A long, exposed helical surface poses an awkward chemical problem: a binder has to cover a narrow stripe of nonpolar side chains while accommodating the glutamates and arginines beside it. Such was the site on this target, a DUF4214 domain-containing protein from Acetobacteraceae. All structures and changes in binding described here were predicted, not measured.

Target sequence: MTPRASLLLQGSDEEVVEKLYLALLGRFPDEGGRLHYLARLSGGPGAREAALQEILDSEEARGRGTTLPPDRPGTAEEASLAHLALQVAALREELAALRARPEGAGPEIHGEMVALRLELEALRAELRESVGPQP

The starting design was a 76-residue minibinder with two helices: SIIRRLRREVRRQRRNIRSLRRNRRAALASISRSFPFFPFFGALAALIAQVEAVIDAYEDYIDENEEIIDELEDLL

Predicted structure:
């Protein structure tokens, strides 16, 4: 369930940027996006709400069909729990994708690693056979 | 090169796990200052269990990747 805006917009600027990406885009911010929105959040009153709306209106969020529930006030404790829950969900989803098959993080990287591991294991077995006991 | 890509990916994964640990610590500290008046203790316990499980599973995955990277480096 996507947390309401009041929970996403509480915390440090870094926490807010991360929560916005996780909740609206389903991913951690890349370095460029993080720096961009950290600069935007320094822009004074209303900057956090503007960033939320900008990300919500983005092509990426619209492609995901992202919507927000109705807003109401929230406590700092609720905002901290929402952040933690968003991180857990994103990391669990990422790990499941990484373990499932070649579509893991960066589609070809995981598959390449598995293939290379199998080749290394085969090479090790071959080397052991060529180094047998001596008479 | 593929080894450089793999190491960069491992570093990203480690950063995410460190961030999760940091946020868990901060959340628990904040909530303990409000305890026993925090109304959702059962939901908190369930969330913390999920945090621990994902950290453990991710660390196992990272260790597997580092073993592969180390083996590749030994062959080169």
């Amino acid at each position: 369930m996507t947390p309401r805006a009041s929970l996403l917009l509480q915390g440090s600027d870094e926490e807010v940027v991360e929560k916005l990406y996780l909740a609206l885009l389903g991913r951690f911010p890349d370095e460029g996006g993080r720096l961009h929105y950290l600069a935007r959040l320094s822009g004074g009153p209303g900057a956090r709400e503007a960033a939320l709306q900008e990300i919500l209106d983005s092509e990426e969020a619209r492609g995901r069909g992202t919507t927000l529930p109705p807003d109401r006030p929230g406590t700092a404790e609720e905002a901290s729990l929402a952040h933690l829950a968003l991180q857990v969900a994103a990391l669990r989803e990422e790990l499941a994708a990484l373990r499932a098959r070649p579509e893991g993080a960066g589609p070809e990287i995981h598959g390449e690693m598995v293939a290379l591991r199998l080749e290394l294991e085969a090479l090790r077995a071959e080397l052991r056979e060529s180094v047998g006991p001596q008479p | 090169s593929i080894i450089r890509r793999l190491r960069r990916e491992v570093r990203r994964q480690r950063r995410n796990i460190r961030s999760l640990r940091r946020n868990r610590r901060a959340a628990l500290a904040s909530i303990s200052r409000s305890f026993p008046f925090f109304p959702f203790f059962g939901a908190l316990a369930a969330l913390i269990a999920q945090v621990e499980a994902v950290i453990d599973a991710y660390e196992d995955y990272i260790d597997e990747n580092e073993e592969i990277i180390d083996e590749l480096e030994d062959l080169l």

Each round edited the parent sequence, meaning the best binder so far.

Round 1 combined Leu47Ser and Tyr61Leu, both in the binder's second helix, and computed binding went down sharply. Leu47 had rested on the target's Leu84 and Ala85, while Tyr61 had lain against its Leu95, Leu98 and Arg99 and hydrogen-bonded to its His110. The variant could not be placed reliably on the target. Both edits removed nonpolar surface, but their effects could not be separated.

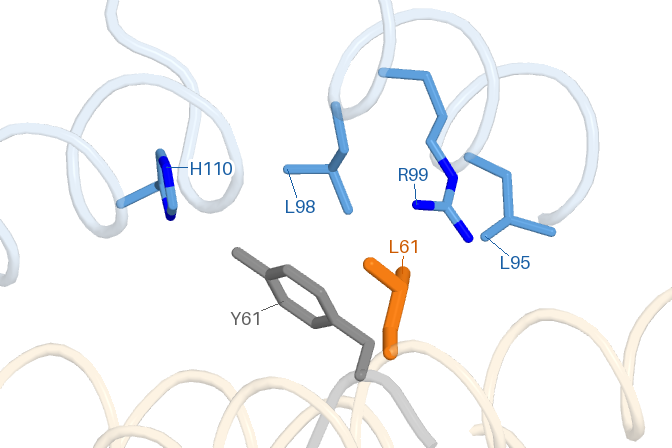
Tyr61Leu, with the old side chain in gray, the new one in orange, and target Leu95, Leu98, Arg99 and His110 in blue. Dashes in these pictures mark polar contacts in a single prediction; the discussion ignores those that don't recur across predictions.

In round 2, Gln50Asn with Val51Arg underperformed badly in silico. Binder Gln50 had hydrogen-bonded to target Arg92, and its neighbour Val51 had sat against target Leu84 and Val88. No convincing complex emerged. A long, charged arginine probably suited that nonpolar patch poorly, although the shorter amide at position 50 may have contributed.

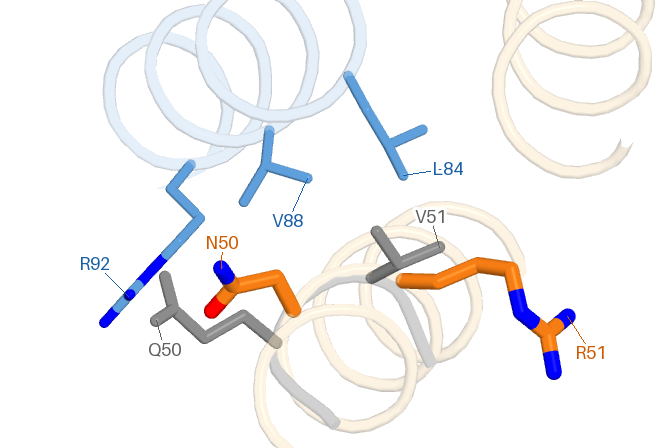
Val51Arg and Gln50Asn overlaid on the parent's pose, near target Leu84, Val88 and Arg92.

Round 3, Arg24Asn with Ile68Ala, was expected to reduce affinity. Position 24, in the first helix, only grazed target Leu84 with either side chain. Ile68 had leaned on target Met113 and Arg117, whereas alanine merely brushed Leu116 and Leu120. The binder shifted, and its Glu64 lost a salt bridge to target Arg99. The missing bulk at position 68 seemed the likelier cause.

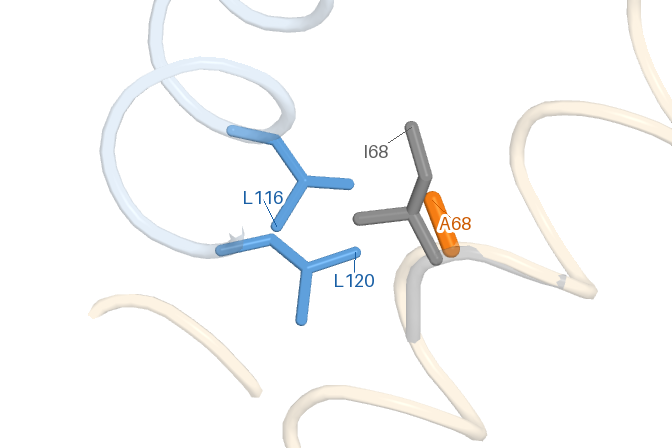
Ile68Ala near target Leu116 and Leu120, with the parent overlaid on the new pose.

Gln50Ala and Tyr61Pro followed in round 4, and computed binding went far down, leaving no dependable bound structure. Alanine could not keep the hydrogen bond to target Arg92, nor could proline replace the ring that had met Leu95, Leu98, Arg99 and His110. Proline also lacks a backbone amide hydrogen and may have distorted the second helix.

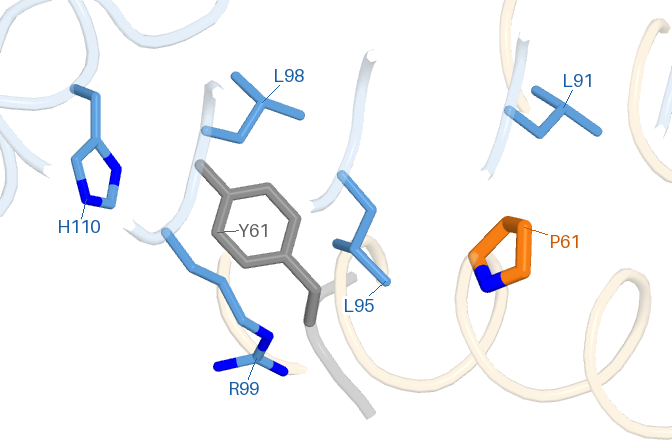
Tyr61Pro overlaid on the parent's pose, near target Leu95, Leu98, Arg99 and His110.

Round 5 tested Val51Gln alone, which was expected to reduce affinity greatly. The binder no longer had a well-defined position. This single edit suggested that target Leu84 and Val88 needed a compact, nonpolar partner, since a longer amide would have to shed water without finding hydrogen bonds to replace it. The same reasoning fitted the earlier arginine.

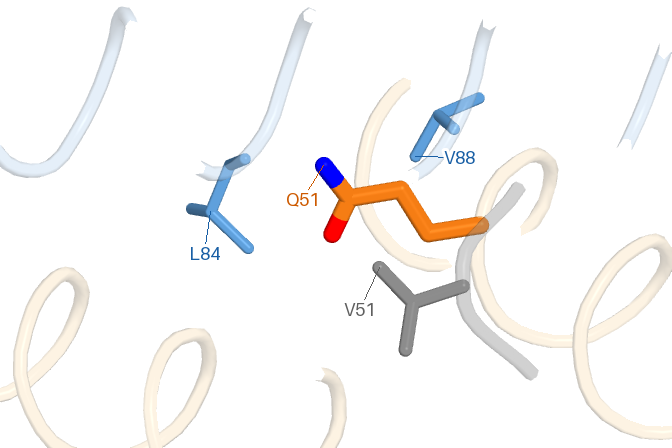
Val51Gln beside target Leu84 and Val88.

With Gln50Arg in round 6, computed binding went down steeply. A neutral hydrogen-bonding partner for target Arg92 had become another positive charge. Repulsion or crowding was a plausible cause, though there was no trustworthy complex to confirm either.

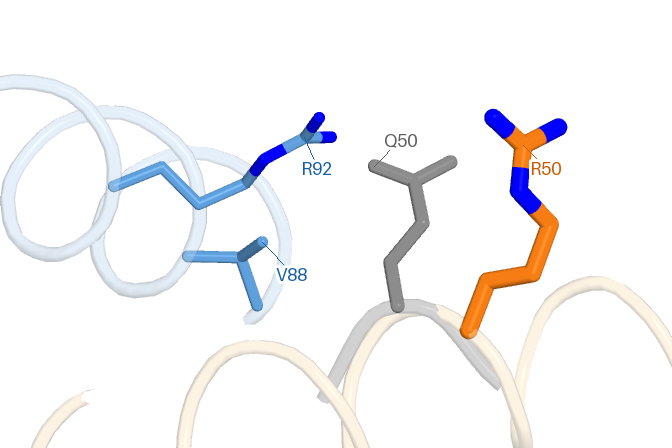
Gln50Arg overlaid on the parent's pose, near target Val88 and Arg92.

Round 7 paired Ala57Val with Asp60Leu, and computed binding was essentially unchanged. Valine reached target Leu95, which alanine had only skimmed, while Leu60 found no lasting partner. The binder moved, and its Tyr61 lost contact with target Leu95 and Arg99, so gains and losses may have cancelled. The starting design remained the parent sequence.

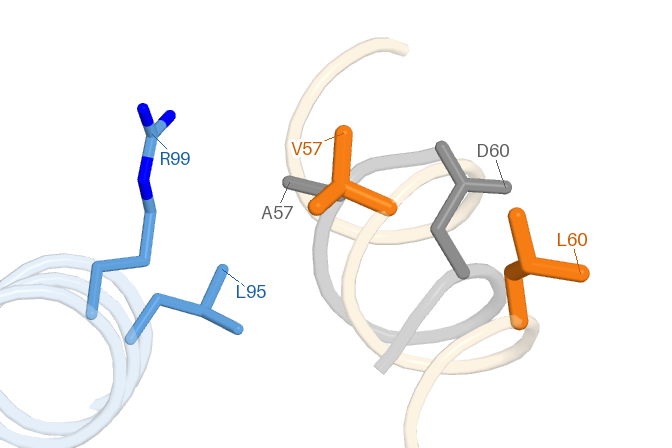
Ala57Val and Asp60Leu with target Leu95 and Arg99.

In round 8, Gln13Trp outperformed the parent sequence in silico. Glutamine at this first-helix position had scarcely reached target Leu98, but tryptophan lay against it. The broad indole ring probably helped by covering more of the target's nonpolar stripe. The edit was carried forward.

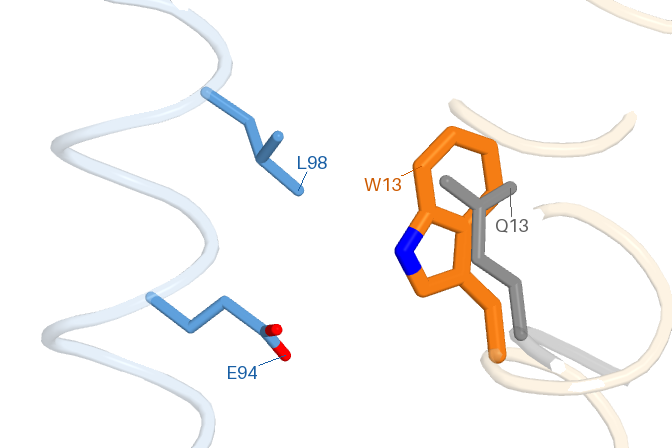
Gln13Trp with target Glu94 and Leu98.

Round 9 brought Asp60Glu and Tyr61Leu, and computed binding went up. The local contacts did not explain why: Glu60 had no steady partner, and Leu61 only grazed target Leu98, where tyrosine had engaged Leu95, Leu98 and Arg99. Elsewhere, binder Leu47 and Gln50 gained contact with target Val88, while Trp13 lost its hold on Leu98. Both new residues favor helices more than those they replaced, which may have helped. The pair joined the parent sequence, and in hindsight Leu47Ser became the stronger suspect in round 1.

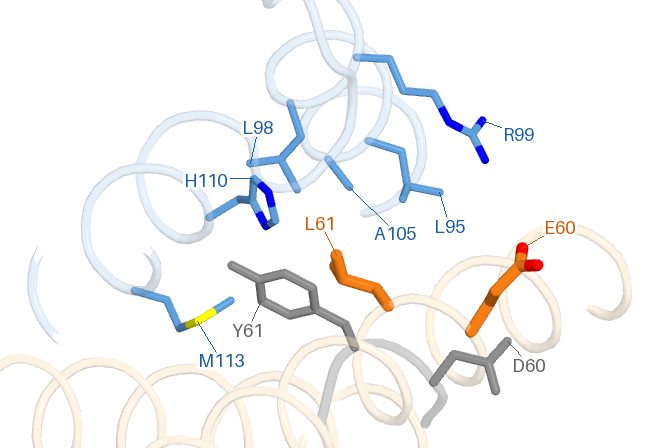
Tyr61Leu and Asp60Glu with target Leu95, Leu98, Arg99, His110 and Met113.

Arg12Leu with Leu47Met, in round 10, underperformed in silico. Leucine gave up the salt bridge between binder Arg12 and target Glu94, while methionine met the same target residues as Leu47 had: Leu84, Ala85 and Val88. Binder Asn16 and Ser19 also lost their respective contacts with target Phe28 and Glu18. Neither edit could be singled out.

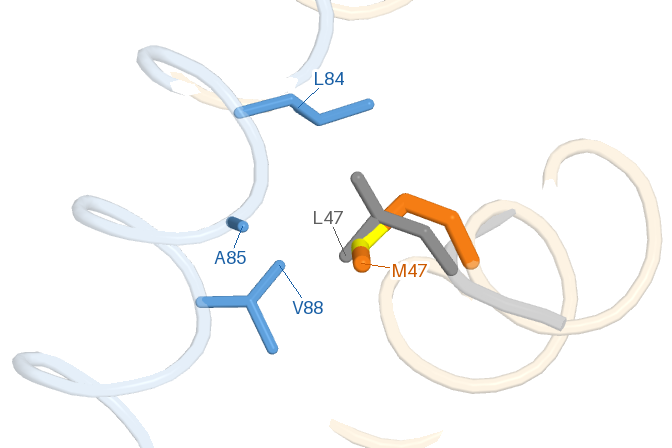
Leu47Met near target Leu84, Ala85 and Val88, with the parent overlaid on the new pose.

Round 11 introduced Arg12His and Leu20Asn, which were expected to reduce affinity severely. No reliable binding arrangement was found. Histidine, short and mostly neutral, was an unlikely salt-bridge partner for target Glu94. In the first helix, Leu20 had pressed against target Gln87, at the edge of the nonpolar stripe, where a polar asparagine may have fitted poorly.

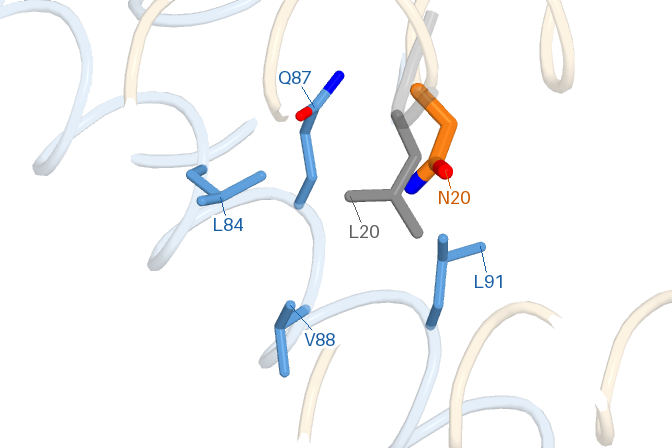
Leu20Asn overlaid on the parent's pose, near target Leu84, Gln87, Val88 and Leu91.

In round 12, Arg12Glu and Gln50Ser left computed binding about level. Glu12 put a like charge near target Glu94, and Ser50 hardly reached target Val88 or Arg92. New contacts from binder Asn16 and Leu20 to target Leu91 may have compensated. Neither the salt bridge nor the hydrogen bond appeared indispensable, so the drop with Gln50Arg more likely reflected what arginine added than what glutamine had supplied. The pair was not kept.

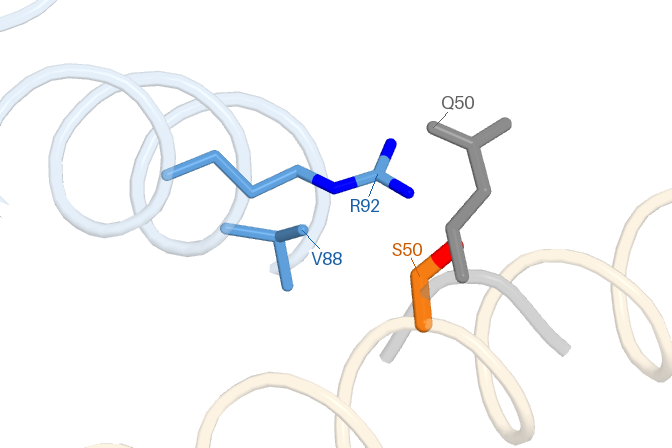
Gln50Ser beside target Val88 and Arg92.

Computed binding went down heavily in round 13, with Leu6Phe and Tyr58Arg. Binder Leu6 had touched target Ile109. Tyr58, in the middle of the second helix, had set its ring against target Leu91, Glu94 and Leu95 and hydrogen-bonded to both Glu94 and the backbone of Leu91. Arginine could in principle pair with the glutamate, but probably could not replace the ring's fit, and no credible complex resulted.

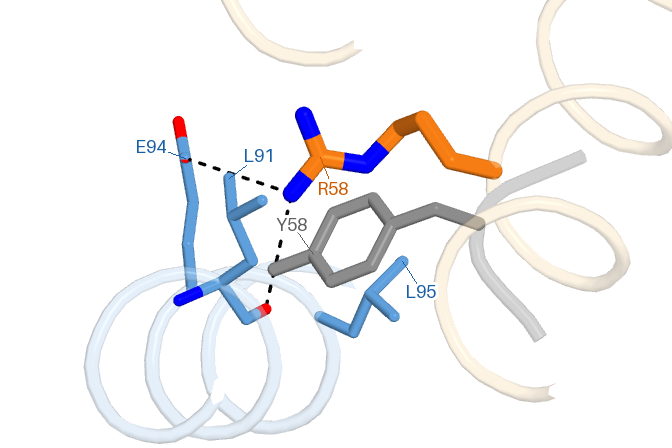
Tyr58Arg with target Leu91, Glu94 and Leu95.

Round 14 took Leu6Phe alone, and it roughly matched the parent sequence in silico. Phenylalanine spread beyond target Ile109 to Glu112, Met113 and Leu116, while binder Glu71 lost its salt bridge to target Arg117. The wider contact brought no net benefit and the edit was dropped, but the result pointed to Tyr58Arg as the source of the previous loss.

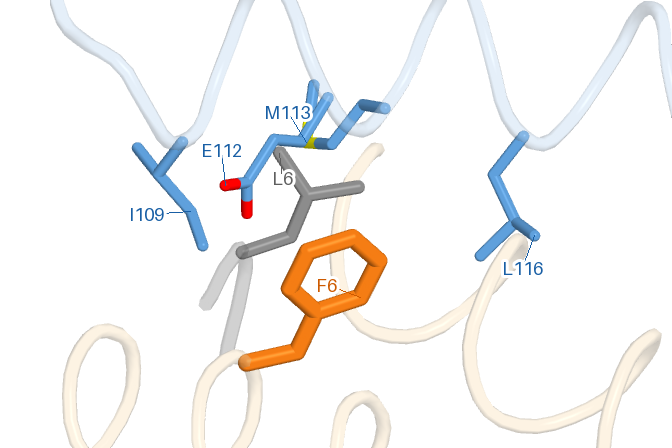
Leu6Phe with target Ile109, Glu112, Met113 and Leu116.

Leu20Phe and Tyr58Leu, in round 15, underperformed by a wide margin in silico, and the binder's placement became uncertain. Leucine kept position 58 nonpolar but lacked the hydroxyl that had bonded to target Leu91 and Glu94. Phenylalanine may also have been too bulky beside target Gln87.

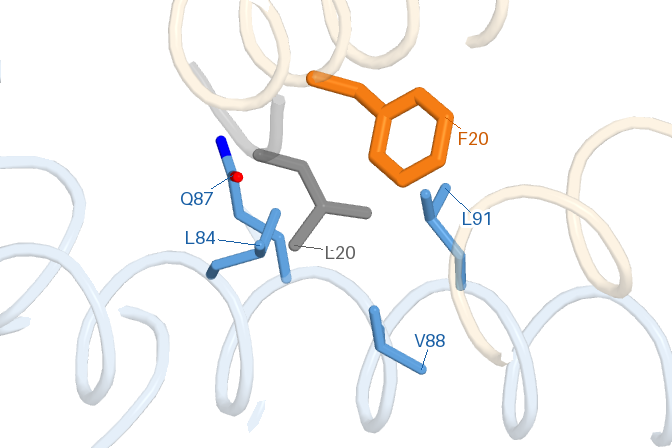
Leu20Phe with target Leu84, Gln87, Val88 and Leu91.

Round 16 combined Arg5Tyr with Leu20Phe and was expected to reduce affinity substantially. Tyrosine removed the charge that had paired binder Arg5 with target Glu112, and again no clear complex formed. Leu20Phe had now featured in two large losses, suggesting a poor fit for the ring near target Gln87, though neither round isolated it.

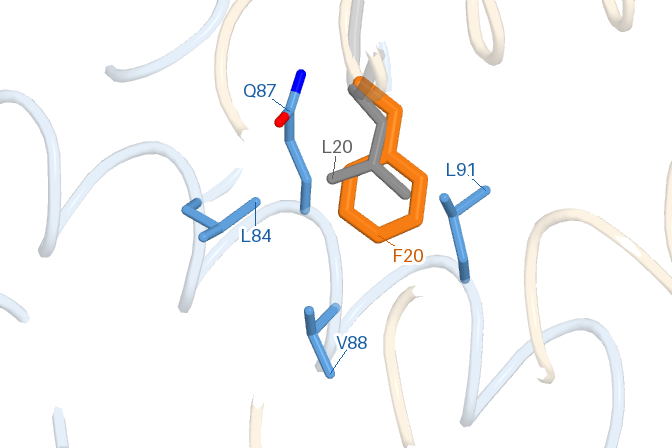
Leu20Phe among target Leu84, Gln87, Val88 and Leu91.

Round 17, Ala26Arg with Asn65Gln, was expected to enhance affinity. Ala26, in the first helix, had had no stable partner, whereas arginine reached target Glu15 and formed a salt bridge. Position 65 made no lasting contact before or after. The new charge pair was the likelier explanation, although untested alone, and both edits entered the parent sequence.

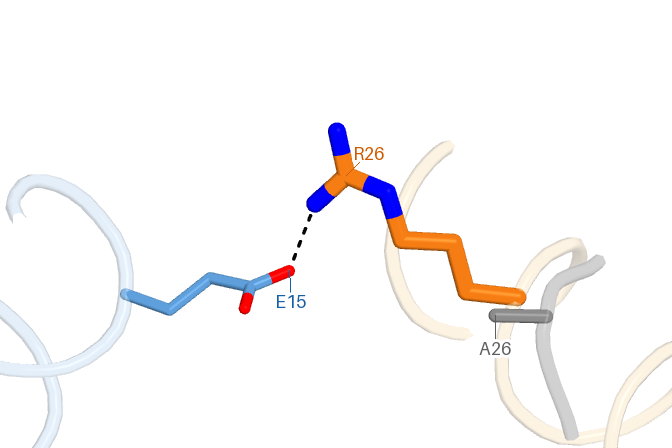
Ala26Arg with target Glu15.

In round 18, Leu20Asn and Glu71Asp sent computed binding far down, with no dependable structure to inspect. The shorter aspartate may have fallen short of target Arg117, the salt-bridge partner of Glu71. However, every variant that replaced Leu20, opposite target Gln87, had suffered a large loss, hinting that both leucine's size and its nonpolar character mattered.

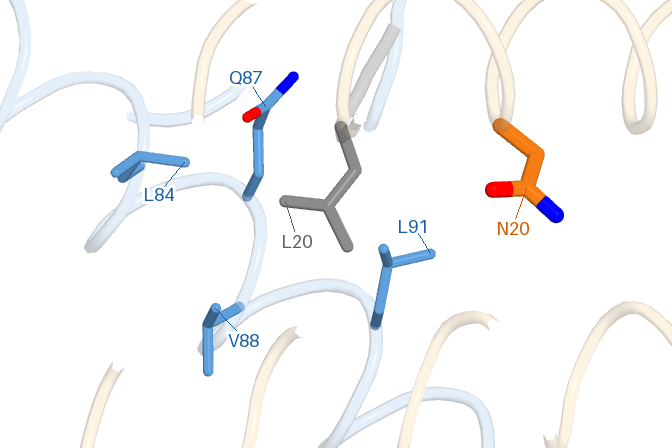
Leu20Asn overlaid on the parent's pose, beside target Leu84, Gln87, Val88 and Leu91.

Asn16Gly, in round 19, greatly underperformed the parent sequence in silico. Asn16 had rested against target Phe28, and glycine had no side chain to offer. Binder Ser19 also lost its hydrogen bond to target Glu18, and Asn23 its contact with target His83, although Ser34 regained a hydrogen bond to target Glu77. Glycine's flexibility may have loosened this stretch of the first helix.

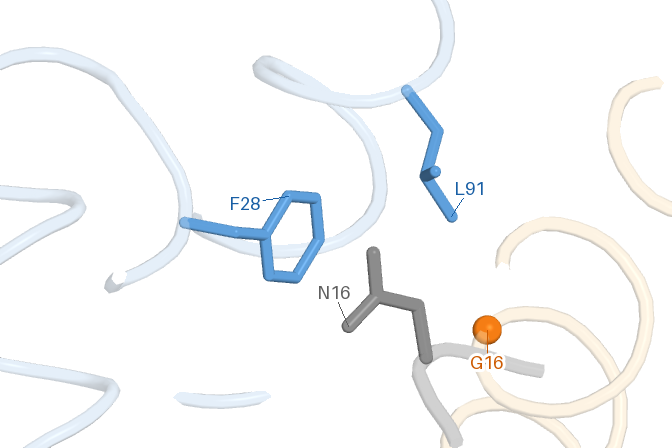
Asn16Gly with target Phe28 and Leu91.

The best design overall came from round 17 and carried Gln13Trp, Ala26Arg, Asp60Glu, Tyr61Leu and Asn65Gln. It far outperformed the starting design in silico, and its interface was predicted with confidence.

Final sequence: SIIRRLRREVRRWRRNIRSLRRNRRRALASISRSFPFFPFFGALAALIAQVEAVIDAYEELIDEQEEIIDELEDLL

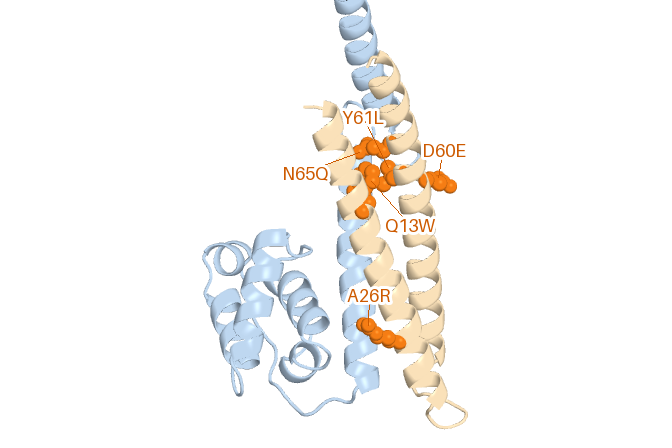
The final complex, with the target in pale blue, the binder in pale orange and the side chains changed from the start as orange spheres.

The predictions favored a binder whose second helix covered the target's stripe from Leu84 to Leu95. That meant leucine at binder position 47, compact nonpolar residues at 51 and 54, and tyrosine at 58 for both its ring and its hydroxyl. Further along, binder Ile68, Leu72 and Leu75 continued the nonpolar contact from target Met113 to Leu123. On the first helix, the preferred designs kept Asn16 against target Phe28 and Leu20 against Gln87, and added tryptophan at 13 and an arginine at 26 within reach of target Glu15.

The clearest things to avoid, judging by single edits, were a longer polar residue at binder position 51, arginine at 50 facing target Arg92, and glycine at 16. Paired edits also argued against replacing Leu20 or Tyr58, and against serine at 47, proline at 61 or alanine at 68. Positions 6 and 57 accepted larger nonpolar side chains, but with no predicted gain in binding.